# An antibody Fv against a DUF4288 protein

The starting design is an antibody Fv that sits against the strands, loops and helices of a DUF4288 domain-containing protein from Rhizobiaceae.

Target sequence: MQTAPTLTLYTYTTAANLGEARWNDRDRADQFFEDVESAKRDLLEVRDEIAEDDETGPTAICLERIETIPMTEAAILALLNDGVGAIVHRYEIIETIDVT

Starting design: VH: QVQLQESGPGLVAPSQSLSITCTVSGFSLTDYDVNWVRQPPGKGLEWLGMIDNDGNTAYNSALKSRLSISKDNSKSQVFLKMNSLHTDDTARYYCARQEINNLYYWGQGTTLTVSS VL: DIVLTQSPASLSASVGETVTITCRASGNVELFLAWYQQKQGKSPQLLVYSAAFLEDGVPSRFSGSGSGTQYSLKINSLQPEDFGSYYCQHKKNKLFTFGGGTKLEIK

Predicted complex (target, then binder):
């Protein structure tokens, strides 16, 4: 039996930033949320700002749910040394929101 | 509701070409990578190759010269093509969606027999 | 390329026994090692990821362990539904590698 819990976390990114490679980007500065409502609220604020200010910006933003590996000491070290991708076990795009 | 389903010709003569289609539902091919794996009768799993969300590919080095993977995002289809078939290519062929380091969602596979 | 060597290639055991299957890598895989179960006529199913973590729904009688180049899958108190084939798997960059498999037959 695992001794530490896995976590379900939420985030969002532009549709142009999707793909497996994004999880290896140590410079990624995503914000993560513990519930979908908080993530979506923040996402919608960003969408509204982009729609008002940037004709060449992203056209869609994707809401994601991730499940981590068990959050042991080893997992925390991996997160600190190798970035968030080191602790992601699975991810799912649960909603795509058009900027327009 | 993530589903993958393989379809192919079933029987093909040696030296001919194979084309197998993986039809996916419950996710977009612009968002996830898809891999191909085969299994000869009574034998183990052999990874063949993959296509990423952007359409870039990678292949098993031993089979690379005969393999081609492509996709049509709008039809939710991934295609595996293999040239110069041998009887040793007889196998069950699977497609699977990648989850970071693992293959979690698999199709049920389709059998290809290479015989005269 | 990393090569994964599984042993034994086949194994017979009785219900209630404890069995161990091993996977040796030709190089350090840094705990990026998974185990799959394949029942007769079915697609493979993920059991263990990152060497030691059980996928949701996998019974606790399964356990993974190991580091570096040596990894093991242990099944305590073997059940009739555990018979089938077992594969270890590693991924580096875009390349997946499977072990040769271990066939577990129930006596």
């Amino acid at each position: 039996m695992q001794t530490a819990p896995t976590l379900t976390l939420y985030t969002y990114t532009t549709a142009a930033n999707l793909g497996e490679a994004r999880w290896n980007d140590r410079d990624r500065a995503d914000q993560f949320f513990e519930d979908v409502e908080s993530a979506k609220r923040d996402l919608l604020e960003v969408r509204d700002e982009i729609a008002e200010d940037d004709e060449t910006g992203p056209t869609a933003i994707c809401l994601e749910r991730i499940e981590t590996i068990p959050m042991t000491e080893a997992a925390i070290l991996a997160l600190l040394n190798d970035g968030v991708g080191a602790i992601v076990h699975r991810y799912e795009i649960i909603e795509t929101i058009d900027v327009t | 509701q993530v589903q993958l389903q393989e379809s192919g010709p079933g029987l093909v003569a040696p030296s001919q070409s194979l084309s197998i289609t993986c039809t996916v539902s419950g996710f977009s091919l612009t968002d996830y990578d898809v891999n191909w794996v085969r299994q000869p009768p009574g034998k183990g799993l052999e990874w063949l190759g993959m296509i990423d969300n952007d359409g870039n590919t990678a292949y098993n080095s031993a089979l690379k010269s005969r393999l081609s993977i492509s996709k049509d995002n709008s039809k939710s289809q991934v295609f595996l093509k293999m040239n110069s078939l041998h009887t040793d290519d007889t196998a069950r062929y699977y497609c699977a969606r990648q989850e970071i380091n693992n293959l979690y969602y698999w199709g049920q596979g389709t059998t290809l027999t290479v015989s005269s | 390329d990393i090569v994964l060597t599984q042993s034994p290639a086949s194994l017979s055991a009785s219900v209630g026994e404890t069995v161990t299957i091993t996977c040796r890598a030709s190089g350090n895989v840094e705990l990026f090692l998974a185990w799959y179960q394949q029942k007769q006529g079915k697609s493979p199913q993920l059991l263990v990821y990152s060497a030691a973590f059980l996928e949701d729904g996998v019974p606790s009688r399964f356990s993974g362990s190991g580091s570096g180049t040596q990894y093991s899958l242990k099944i305590n108190s073997l059940q009739p539904e555990d018979f089938g084939s077992y594969y270890c798997q590693h991924k580096k960059n875009k390349l997946f590698t499977f072990g040769g498999g271990t066939k577990l037959e129930i006596k």

Numbering is sequential along each chain. Binder residues are marked heavy or light, and all others belong to the target. CDR-H1 lies across Leu18, Glu20, Tyr91 and Ile93. In CDR-H3, heavy Ile100 nestles among Trp23, Val88 and Tyr91, while CDR-L2 and its neighbouring framework cover Ile69, Pro70, His89 and Arg90.

Nothing here is measured: all structures and effects on binding are predictions. Each mutant is made from, and compared with, the best design so far, called the reference.

## The light-chain contacts and the Glu20 edge

Consider light Y49R with light L54D. Light Tyr49 rests on Ile69 and His89, and the backbone of light Leu54 hydrogen-bonds to Gln2. The pair greatly worsens predicted binding. The mutant cannot be placed reliably on the target. New charges beside a partly nonpolar patch may be the cause, but neither mutation can be blamed alone.

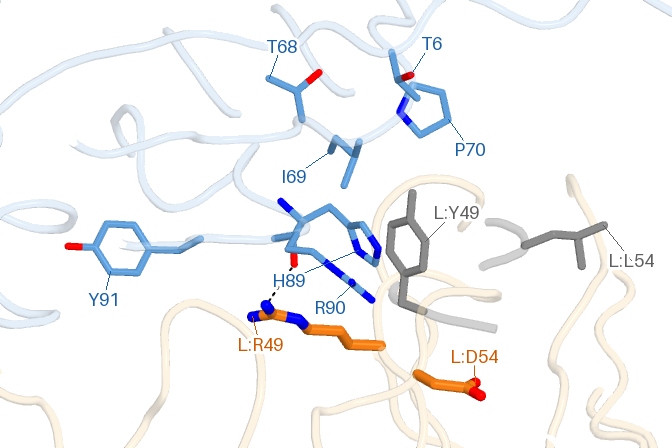
Light Y49R and L54D near Ile69, Pro70 and His89, with old side chains gray, new ones orange and target residues blue. These views use one predicted model apiece and draw its polar contacts as dashes; the text follows the consensus of the predictions, so the two can differ.

Heavy D33F removes a carboxylate that lies against the like-charged Glu20. It is expected to leave binding about as it is, and is not kept. The ring touches Glu20 and Ala21, but the binder shifts and CDR-H1 loses contacts with Ile93, perhaps cancelling any relief of repulsion.

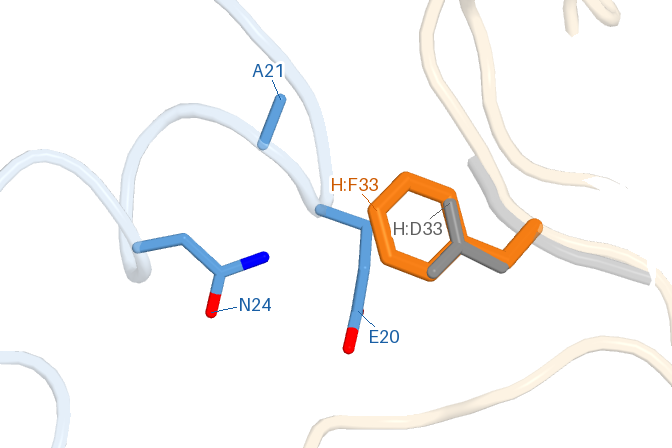
Heavy D33F near Glu20 and Ala21, with the old binder laid onto the new pose.

Light Y49I with light E55L replaces both the ring on Ile69 and His89 and the carboxylate that bonds to His89 and Arg90. The prediction is a regression from the reference. No dependable pose emerges, which suggests that aliphatic side chains cannot stand in for this aromatic and polar pair.

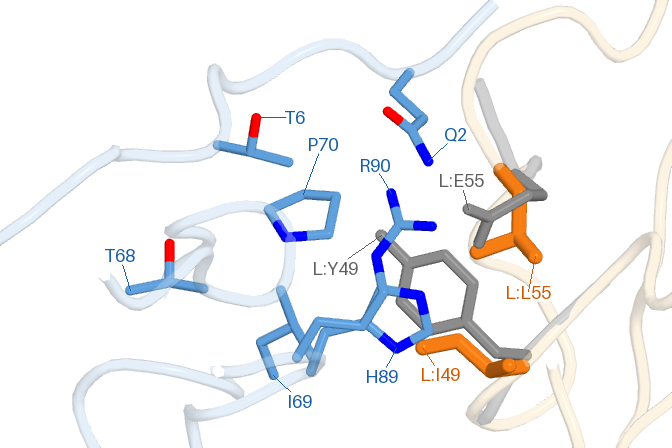
Light Y49I and E55L near Ile69, His89 and Arg90, with the mutant laid onto the earlier pose.

Light F32Y adds a hydroxyl to a CDR-L1 ring that has no persistent contact with the target. Modelled binding improves, and this mutant becomes the reference. The tyrosine makes no lasting contact either, so the contacts do not explain the gain.

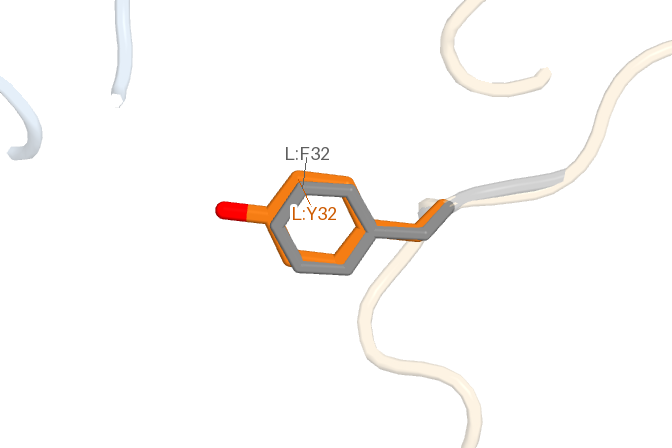
Light F32Y, with no target residue near enough to be drawn.

## The heavy loops along Arg90 to Ile93

Consider heavy Y32I, which removes a tyrosine that lies on Tyr91 and Ile93 and hydrogen-bonds to their backbone. Predicted binding is far worse. The mutant finds no well-defined placement, plausibly because a short, branched hydrocarbon cannot bond to the strand.

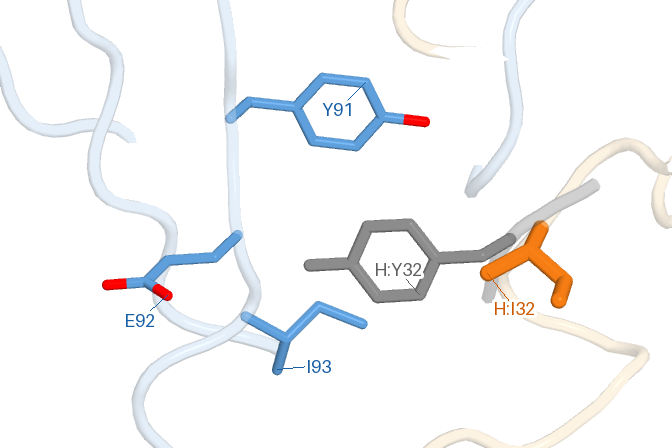
Heavy Y32I beside Tyr91, Glu92 and Ile93.

Heavy Y104R replaces the CDR-H3 ring that leans on Arg90. It is expected to weaken binding greatly. The pose is uncertain, but a likely reason is that an aromatic face suits a guanidinium group, whereas a second positive charge repels it.

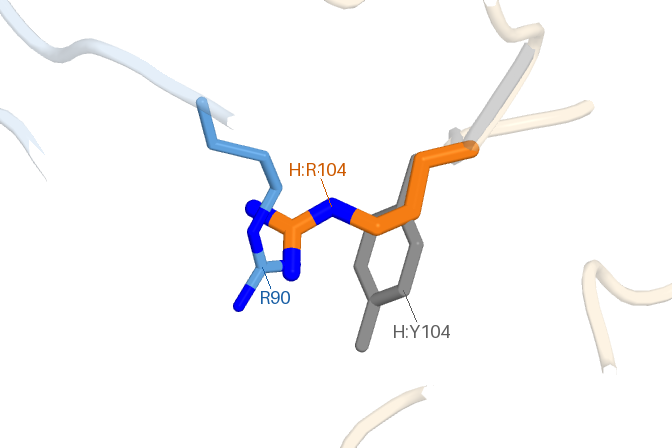
Heavy Y104R beside Arg90, with the mutant laid onto the earlier pose.

Heavy D31S comes with heavy I100F. The aspartate touches Leu18 and Ile93; the isoleucine contacts Trp23, Val88 and Tyr91 and bonds through its backbone to Glu20. The computed result is little change from the reference, and neither is kept. The serine only grazes its neighbours, while the phenylalanine retains the nonpolar contacts and adds Gly85 but loses the backbone bond. Nearby, hydrogen bonds form and packing is lost, so the effects may cancel.

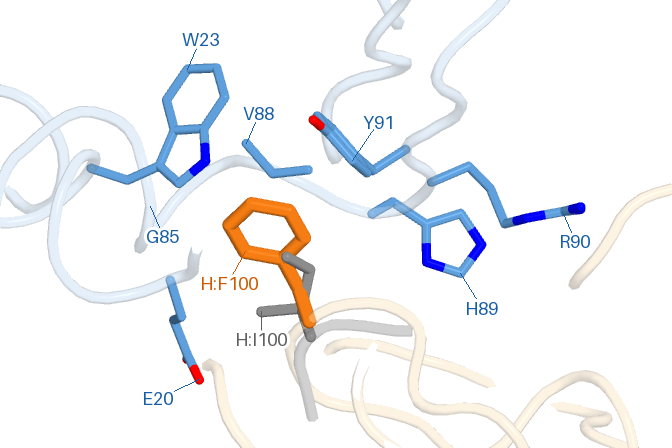
Heavy I100F among Trp23, Gly85, Val88 and Tyr91.

Heavy D31Y puts a large ring in place of the same aspartate on Leu18 and Ile93. Predicted binding improves greatly, and the mutation is carried forward. The tyrosine keeps both contacts, spreads onto Gly19, Glu64, Tyr91 and Glu92, and hydrogen-bonds to Glu64. Heavy Gln98 gains a bond to Glu20, although heavy Tyr32 loses its bond to Ile93. A broad, neutral ring probably suits this nonpolar patch with its acidic rim better than a small anion does.

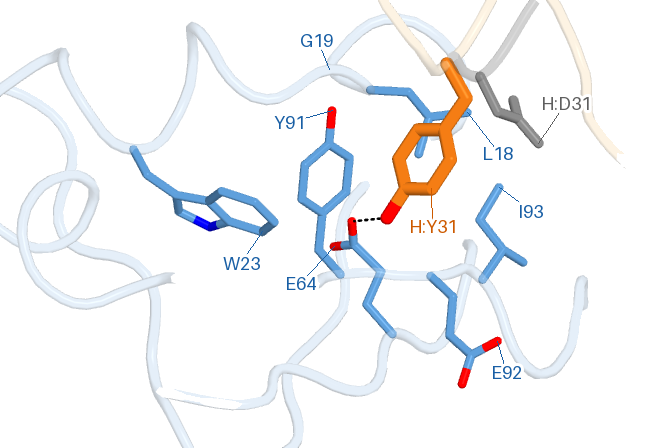
Heavy D31Y among Leu18, Glu64, Tyr91 and Ile93.

Consider heavy Y31W with heavy E99Q, which replace that tyrosine and a glutamate resting on Arg90. Together they tend to leave modelled binding alone, so the reference stands. The tryptophan touches only Leu18 and Ile93. However, the glutamine bonds to the Tyr91 backbone, heavy Tyr32 bonds to Glu92 and the Ile93 backbone, and heavy Arg97 forms a salt bridge with Glu92. These gains may make up for the lost Glu64 bond.

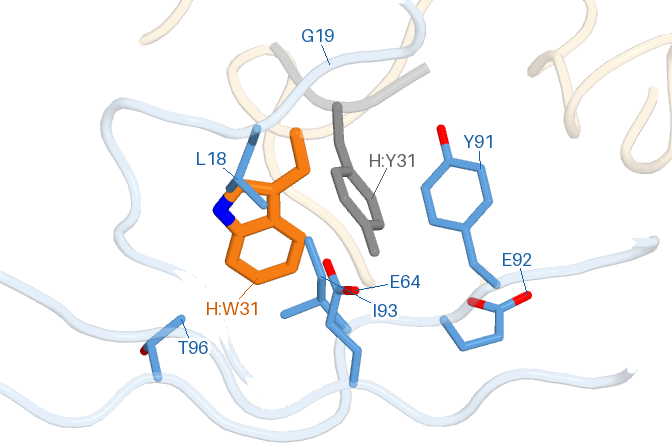
Heavy Y31W near Leu18, Glu64 and Ile93.

## The tip of CDR-H3 and the CDR-L2 rim

Heavy N101H changes an asparagine with no regular partner, and the accompanying light F53Q changes a ring that now lies on Pro70 and Thr72. The pair is expected to improve binding, and both enter the reference. The histidine hydrogen-bonds to the backbone of Gly85 and Val88 and touches Ala86. The glutamine meets Thr6 and Pro70, and light Leu31 settles against Ile69 and Ala75. The new backbone bonds are a plausible cause, but the two mutations are not tested separately.

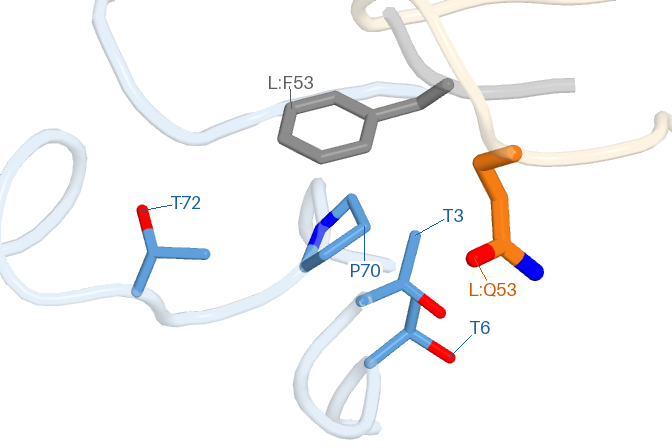
Light F53Q near Thr6, Pro70 and Thr72.

Heavy I100H with heavy H101T alters both the isoleucine among Trp23, Val88 and Tyr91 and the histidine bonded to Gly85 and Val88. The prediction is a large regression from the reference. Heavy His100 keeps the packing and adds bonds to Glu20 and the Gly85 backbone, but heavy Thr101 merely brushes Val88 and His89, and heavy Tyr31 loses Glu64. The lost bonds, a polar ring in a nonpolar site, or both may be responsible.

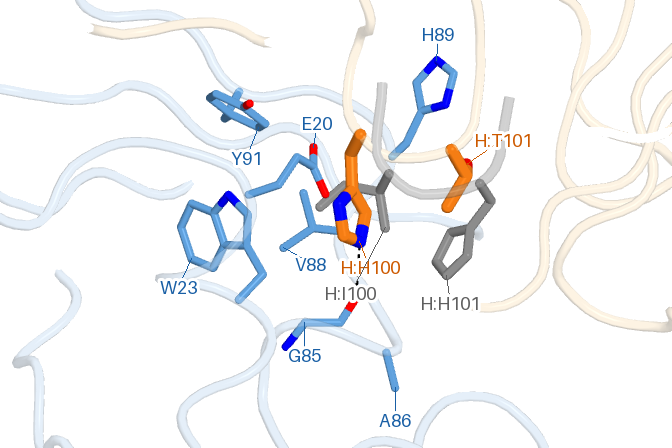
Heavy I100H and H101T near Glu20, Trp23, Gly85 and Val88.

## The heavy-chain tyrosines

Heavy Y31D returns the tyrosine spanning Leu18, Glu64 and Tyr91 to Ile93 to the original aspartate. Computed binding deteriorates sharply against the reference. The aspartate packs against Leu18 alone, and its backbone bonds to Glu20 and Tyr91 apparently cannot replace the ring's broad coverage.

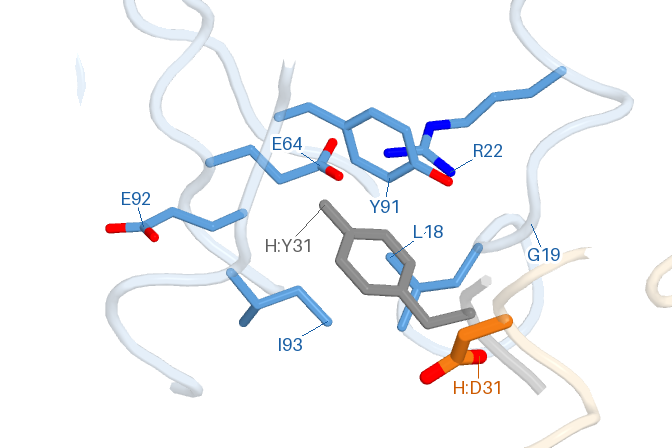
Heavy Y31D near Leu18, Glu64 and Tyr91.

Consider heavy Y32R, at a tyrosine that now rests on Tyr91 and bonds to its backbone. Predicted binding hardly moves, and the tyrosine stays. Arginine preserves both interactions and adds a salt bridge to Glu92. Given the isoleucine result, the position seems to need reach and a hydrogen-bond donor more than a ring.

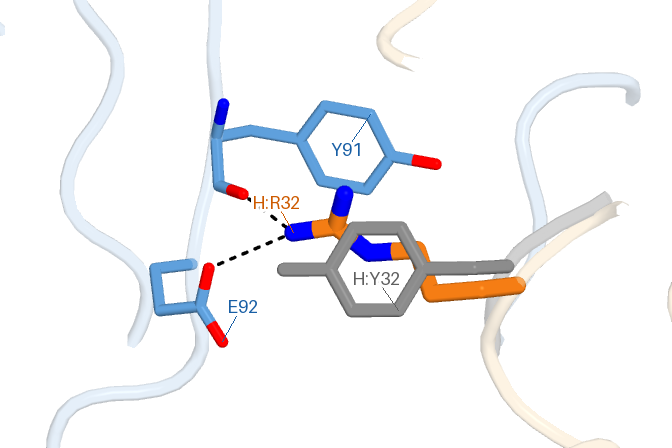
Heavy Y32R beside Tyr91 and Glu92.

Heavy Y31N swaps the ring covering Leu18, Glu64 and Ile93 for a small, neutral amide. It is expected to weaken binding. The asparagine touches Leu18 and makes a backbone bond to Tyr91, but the wider packing and the Glu64 bond disappear. The loss is milder than with aspartate, suggesting that small size and negative charge each carry a cost.

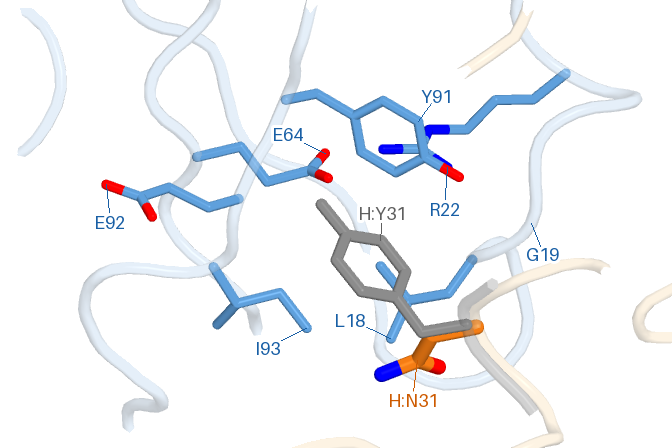
Heavy Y31N near Leu18, Glu64 and Tyr91.

Heavy Y104F removes the hydroxyl from the ring against Arg90. The prediction is essentially no change from the reference, which is retained. Phenylalanine still lies on Arg90, so the ring appears to matter more than its hydroxyl.

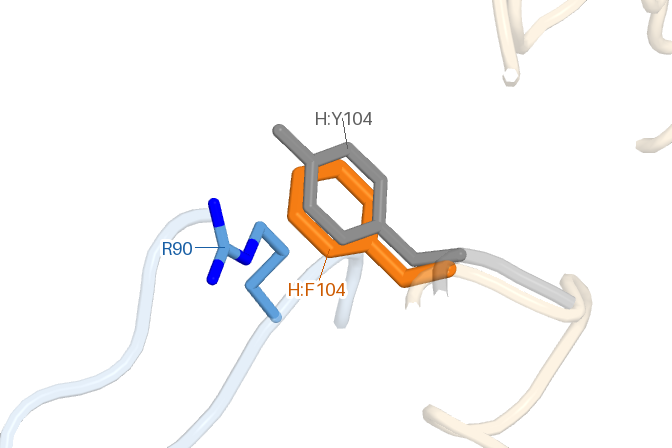
Heavy Y104F beside Arg90.

## The whole interface

The best design carries heavy D31Y, heavy N101H, light F32Y and light F53Q, and is predicted to bind far better than the start. Its interface is modelled with confidence, and here light Tyr32 does make a contact, a hydrogen bond to the Ala86 backbone.

Final design: VH: QVQLQESGPGLVAPSQSLSITCTVSGFSLTYYDVNWVRQPPGKGLEWLGMIDNDGNTAYNSALKSRLSISKDNSKSQVFLKMNSLHTDDTARYYCARQEIHNLYYWGQGTTLTVSS VL: DIVLTQSPASLSASVGETVTITCRASGNVELYLAWYQQKQGKSPQLLVYSAAQLEDGVPSRFSGSGSGTQYSLKINSLQPEDFGSYYCQHKKNKLFTFGGGTKLEIK

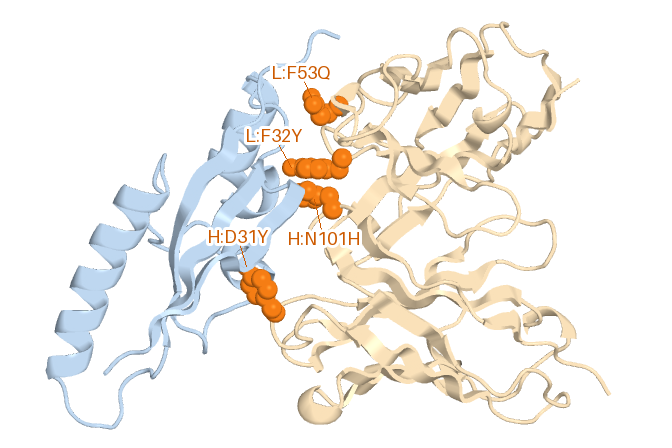
The final complex, with the target pale blue, the binder pale orange and side chains that differ from the start as orange spheres.

The predictions favor a binder that covers the strand from His89 to Ile93 with large side chains and hydrogen-bonds to exposed target backbone. They favor a large aromatic at heavy 31, where tyrosine also reaches Glu64; a long donor such as tyrosine or arginine at heavy 32; and a ring at heavy 104 facing Arg90. Tyrosine is preferred to phenylalanine at light 32.

Less directly, paired mutations support a nonpolar residue at heavy 100, heavy His101 together with light Gln53, and keeping light Tyr49, light Leu54 and light Glu55. The predictions argue against small or acidic residues at heavy 31, a short aliphatic at heavy 32, a positive charge at heavy 104, and histidine at heavy 100 combined with threonine at heavy 101.